# Substitution by substitution: shaping a minibinder for RimP

A phenylalanine sits on a β-strand of the ribosome maturation factor RimP from Streptococcus pneumoniae serotype 4, an aromatic ring just two positions from a charged glutamate. This protein is our target, and the binder is a 65-residue miniprotein.

Target sequence: MDAIATIVELVREVVEPVIEAPFELVDIEYGKIGSDMILSIFVDKPEGITLNDTADLTEIISPVLDTIKPDPFPEQYFLEITSPGLERPLKTKDAVAGAVGKYIHVGLYQAIDKQKVFEGTLLAFEEDELTMEYMDKTRKKTVQIPYSLVSKARLAVKL

Starting binder: SREERAIIRVVVRRLRENGFTEREVQRYKRNVRNLFKKFGSRIKAIRVDKEDGILNFSLIVPIPR

Backbone model:
């Protein structure tokens, strides 16, 4: 386990217990963005995260980071409290399976039907194949997408 | 402050560009001002990022060592 993964696990141990309903801890990342080291805590809740929620969570989380002994951070860093918003990433097969019935956005490594992006309702995920219903102009269509072609998947908001 | 006003301008611009109502814009302005009252000059950034027409919000603050 590298130094970054060690820091993330130590942070998770102290942060996860203080993130309580209605909030969900979605992910933790630690890395360099430009010249800054940034610890990113991704959170969500059923109604969506407001700007005020990020501020409240900052006040809850910041003090518990100081409880980690010995100090695991090699240098000064910034705390980012952020939300995936309405576009929660679906980074694993299990996450895609859990999104059945939901409106999603899928990007592909290679085009299917001359499209590299499909946005619509995930009807099924079986045998590593997504079945999506989408609108082509005014017509509903269905497409089947092998998971191996999926470069990017996320929840989406139907507008 | 100067930094507060700059961040508010960016947030307001992004909200208006994405079709938010003036009521919603004023609500977000108030929220940003409250964040500045709460955190003061410690706010490094409030990011408003657009991906496929959806806005994402982030609050970034330094951690004292």

That phenylalanine is the target's F78. Each round makes substitutions in the parent sequence, meaning the best design so far. All structures and changes in binding described here are computed predictions, not measurements.

## Round 1: K38L/R47K/I60M

The predicted consequence of K38L/R47K/I60M for complex formation is a large gain. The starting binder cannot be placed reliably on the target, but this variant can. On the binder's second strand, M60 lies against target I38, F78 and E80, a surface that a flexible, nonpolar side chain may follow well. On its first strand, K47 forms salt bridges with target E80 and E87 and rests against V157 and L159. L38, in the binder's second helix, makes no consistent contact.

The three substitutions arrive together, so none takes sole credit. All are carried forward in the new parent sequence.

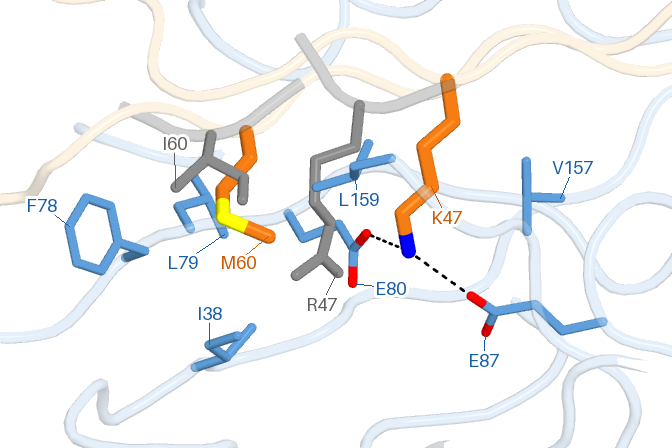
I60M and R47K, with old side chains in gray, new ones in orange, and target residues including I38, F78, E80 and E87 in blue. Here and below, any dashes link polar atoms that lie close in one sampled model; the description keeps to bonds found in a majority of the models.

## Round 2: K47R/D49R/M60I/V61I

Our model suggests that K47R/D49R/M60I/V61I severely hinders recognition of the target. No reliable complex remains. The set reverses two of the previous substitutions, flips the charge of binder D49, which grazes target L86 and V157, and enlarges binder V61, whose backbone hydrogen-bonds to that of target L79. With both binder strands altered, the cause cannot be isolated. The parent sequence stays.

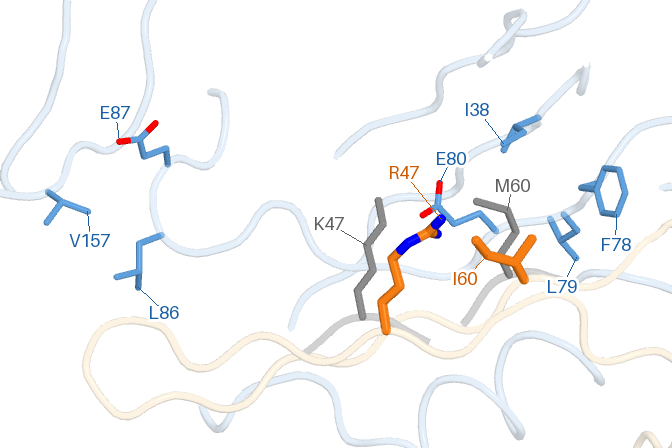
M60I and K47R with target residues including I38, F78, E80 and E87.

## Round 3: K44L/F57Y/S58M

Relative to the parent sequence, K44L/F57Y/S58M makes a far poorer predicted binder, with no dependable placement on the target. In the parent, binder K44 leans on target F78, and binder S58 on target T82. Binder F57 pairs its backbone with target I49 and nestles against T50 and L51. An added hydroxyl at 57 or a longer side chain at 58 might crowd this strand, though losing the lysine could also matter. The variant is dropped.

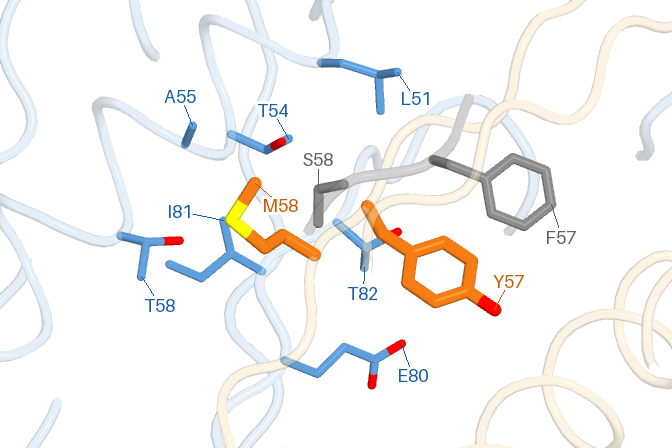
S58M and F57Y near target L51, T54, E80 and T82, with the old binder laid onto the new pose.

## Round 4: P62R

Once P62R is in the sequence, affinity is expected to be slightly higher. The proline, on the binder's second strand, contacts only target F78. Arginine keeps that contact and also reaches target Q76, while binder K44 gains a salt bridge with target D36. The longer side chain may help, as may removing a proline, which generally suits strands poorly. P62R joins the parent sequence.

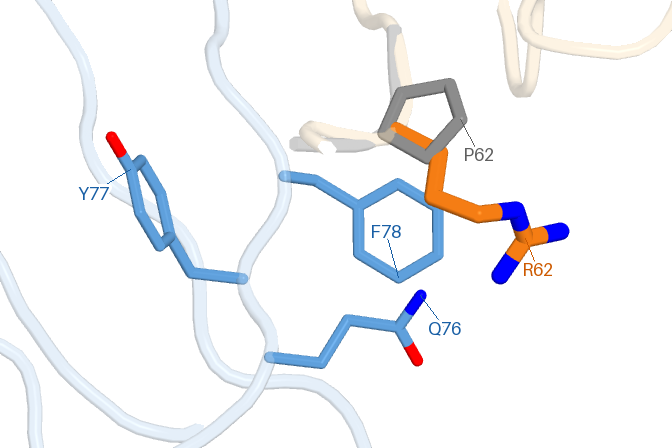
P62R beside target Q76, Y77 and F78.

## Round 5: V10S/V11F/V32L/A45S

For V10S/V11F/V32L/A45S, the computed effect on complex formation is a loss. In the binder's first helix, position 10 stays clear of the target and F11 only brushes target L51. Binder V32 and I46 both sit against that leucine in the parent, but L32 hardly reaches it and the I46 contact disappears. Binder S45 gives up the alanine's contact with target L159.

Salt bridges shift too: binder K47 loses target E87, while binder D49 gains target R88. No single cause stands out, and the parent sequence is kept.

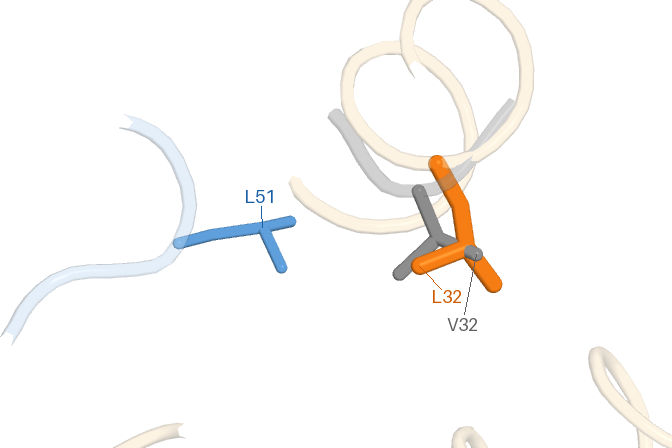
V32L beside target L51.

## Round 6: A45S/I46V/L55A

The model indicates that A45S/I46V/L55A hinders recognition of the target. Binder position 55 skims the target's E47–I49 loop with either side chain, and S45 again lets go of target L159. On the first strand, V46 is one carbon smaller than isoleucine and scarcely meets target L51. Binder V32 and L35 also lose their contacts with target L51 and A55, respectively. Reduced nonpolar bulk at 46 is a plausible cause, but it is not tested alone. Nothing is carried forward.

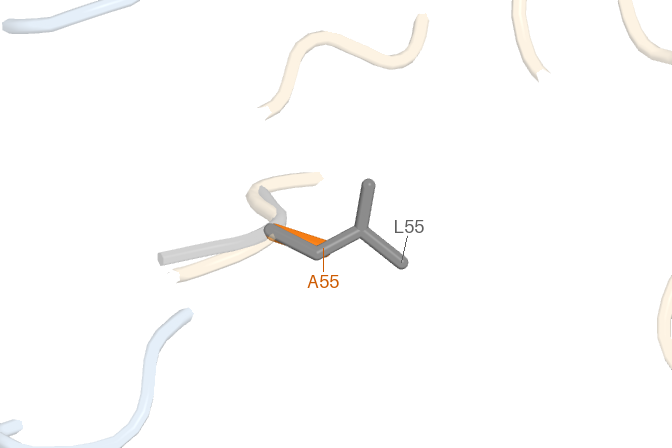
L55A, with no target residue near enough to be drawn.

## Round 7: V11F/V32L/A45S/L55A

Compared with the parent sequence, V11F/V32L/A45S/L55A gives a roughly equivalent predicted binder. This is the round 5 set with L55A in place of V10S. Binder positions 32 and 46 again loosen their hold on target L51, but now binder F11 and Y28 settle against it. These aromatic rings may compensate by covering the same nonpolar side chain. The parent sequence is unchanged.

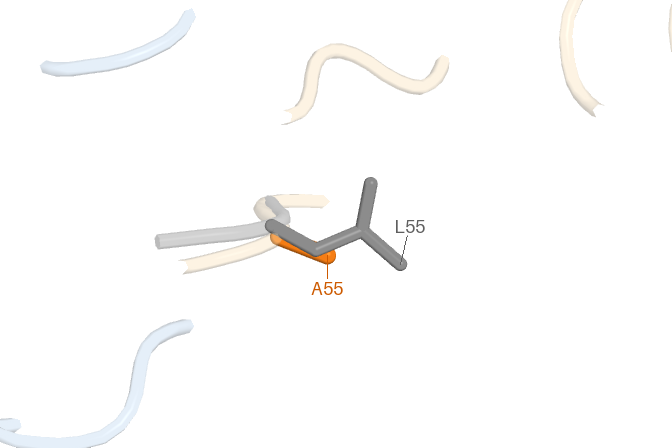
The binder's L55A site, with no target residue within drawing range.

## Round 8: E4Q/N31K/L55A/S58A

With E4Q/N31K/L55A/S58A in place, modelled affinity is about the same. Binder position 4 lies away from the interface, and A58 meets target T82 as serine does, suggesting that the hydroxyl is dispensable. In the second helix, K31 loses the asparagine's hydrogen bond to target N52.

Binder V32, L35 and I46 lose their contacts with the target helix, while binder R13, R14 and K47 gain contacts with target K158, V157 and L86, respectively. The changes may offset one another. We keep the parent sequence.

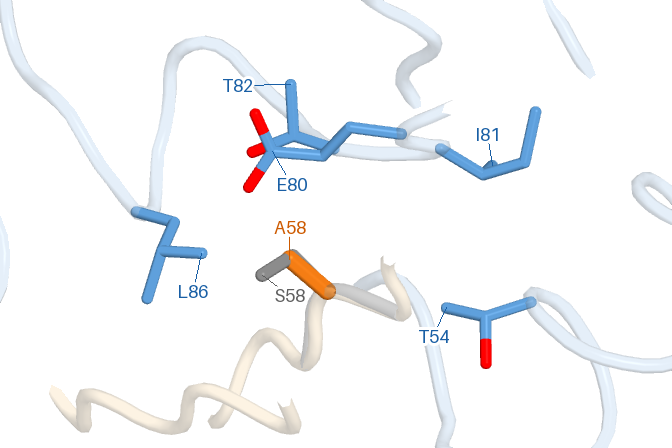
S58A with target T54, E80, I81, T82 and L86.

## Round 9: A45S

On its own, A45S makes essentially no difference to predicted complex formation. This first-strand position loses its contact with target L159, while polar contacts appear elsewhere, including a hydrogen bond from binder R13 to the backbone of target K158. The alanine's contact seems expendable, so A45S alone is unlikely to explain rounds 5 and 6. The parent sequence stands.

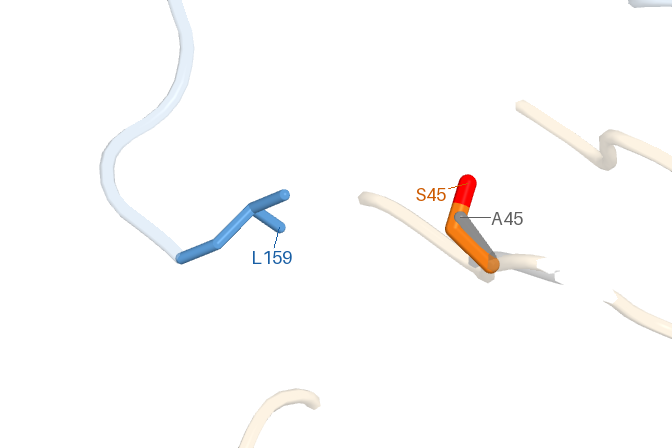
A45S beside target L159.

## Round 10: N31I/D49R/S58A/M60I

According to the model, N31I/D49R/S58A/M60I impairs recognition of the target. Binder I60 retains target F78 and E80 but misses I38, perhaps because branched isoleucine lacks methionine's reach. Binder I31 stays against target L51 but cannot hydrogen-bond to N52, and binder V32 and L35 lose their contacts. Binder R49 does gain a hydrogen bond to the backbone of target L86.

As in round 2, M60I and D49R appear together, so their effects cannot be separated. The variant is set aside.

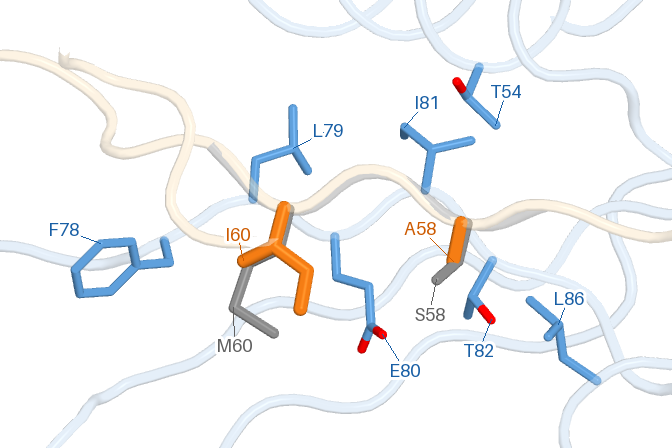
M60I and S58A with target residues including F78, E80 and T82.

## Round 11: Y28E/I46V/L55A/S58A

Against the parent sequence, Y28E/I46V/L55A/S58A yields a poorer predicted binder. E28, in the binder's second helix, lightly touches target L51, and binder A58 meets target E80 as well as T82. Binder V46 keeps its contact with target L51 this time, but binder V32 loses its own, and binder N56 loses a hydrogen bond to the backbone of target I49.

Both variants containing I46V fall behind, hinting that the smaller residue unsettles nearby packing. The parent sequence remains.

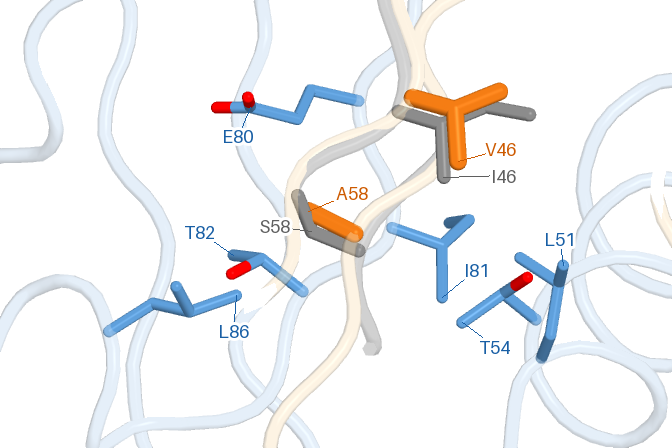
S58A and I46V with target residues including L51, E80 and T82.

## Round 12: V10S/Y28E/A45S/L55A

Once V10S/Y28E/A45S/L55A is introduced, predicted affinity is slightly higher. Binder S10 and E28 make glancing contacts with target L159 and L51, respectively, where their predecessors have no steady ones. Binder S45 releases target L159, and binder R13 gains a hydrogen bond to that residue's backbone. Binder A55 still skims the target loop.

These modest changes do not clearly explain the gain. Each substitution has also appeared in a losing set, which shows how much context matters. All four enter the parent sequence.

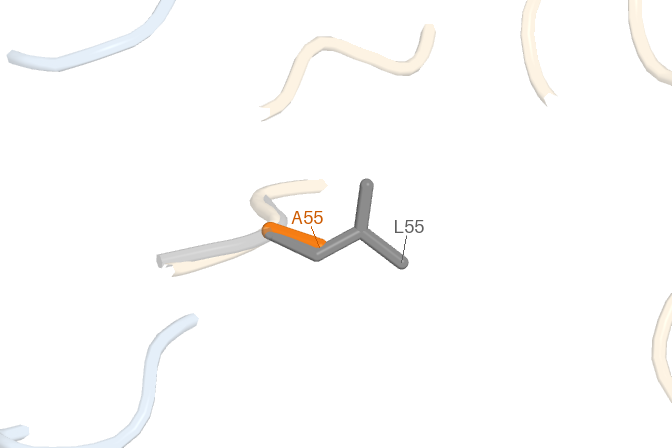
L55A on the binder, with no target residue close enough to show.

## Round 13: V32L/K47R/I63M

The modelled consequence of V32L/K47R/I63M for complex formation is little or no difference. Binder L32 maintains the contact with target L51. Binder R47 trades a salt bridge with target E87 for one with E80 and hydrogen-bonds to the E87 backbone, but it also approaches the positive target R88, which may cancel any benefit. In the binder's final loop, M63 preserves the backbone pairing with target Y77 and adds contacts with S62 and Q76.

Arginine at 47 is therefore tolerated in this setting. The parent sequence is retained.

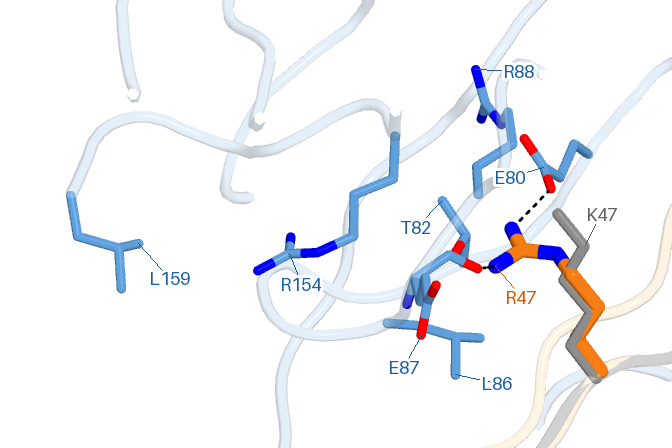
K47R among target residues including E80, L86, E87 and R88.

## Round 14: K47R/V48W/N56L/L59N

Our model suggests that K47R/V48W/N56L/L59N greatly hinders recognition of the target, leaving no trustworthy complex. In the parent, binder N56 hydrogen-bonds to the backbone of target I49, which a leucine side chain cannot do. Binder L59 rests on target T54 and pairs with the backbone of I81, where a polar asparagine may be costly to bury. Binder V48 only grazes target L86 and V157, but tryptophan is much bulkier. Any of these could contribute, while round 13 argues against K47R alone. The set is not kept.

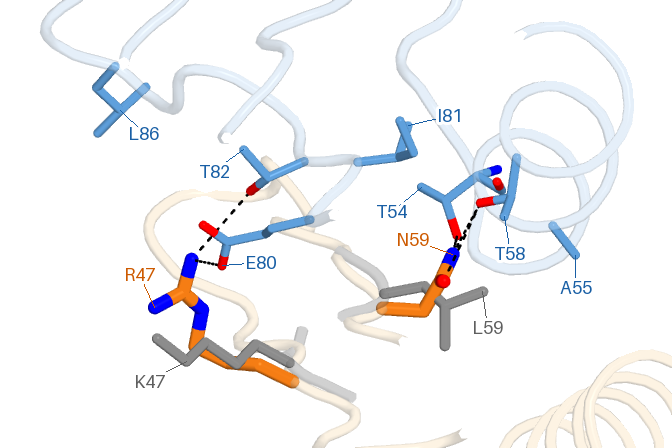
L59N and K47R with target residues including T54, E80, I81 and L86.

## The final design

The best design is the round 12 variant, which carries V10S/Y28E/K38L/A45S/R47K/L55A/I60M/P62R and is predicted to bind far better than the start.

Final sequence: SREERAIIRSVVRRLRENGFTEREVQREKRNVRNLFKLFGSRIKSIKVDKEDGIANFSLMVRIPR

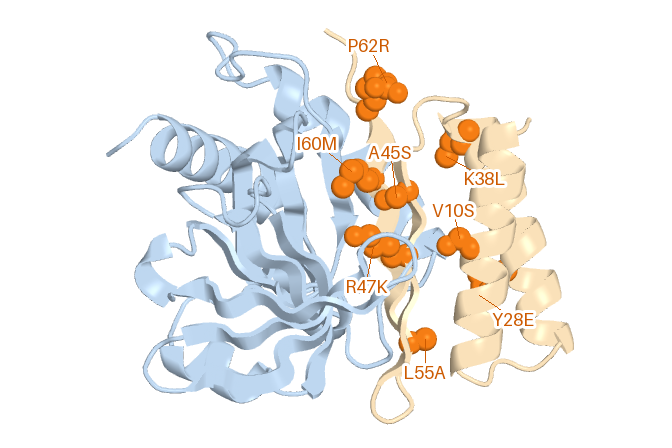
The whole final complex, with the target in pale blue, the binder in pale orange, and side chains that differ from the start as orange spheres.

## What RimP wants from a binder

The predictions favor a strand that pairs with the target's backbone, joining binder F57, L59, V61 and I63 to target I49, I81, L79 and Y77, respectively. Around target F78 they favor long, flexible side chains: methionine at 60, which also reaches target I38, and, by a small margin, arginine over proline at 62.

The target helix from L51 to E59 is met by nonpolar binder residues V32, L35, L38, F39 and I46. Positive binder residues at 44 and 47 complement target D36 and E80 or E87, and binder N56 supplies a hydrogen bond to the target's backbone. Small side chains appear sufficient at binder positions 45, 55 and 58.

The predictions disfavor sets that enlarge binder residues 57 and 58, combine a bulky 48 with a nonpolar 56 and a polar 59, shorten I46, or pair M60I with D49R. Those warnings come from grouped substitutions, so they apply most firmly to the combinations tried.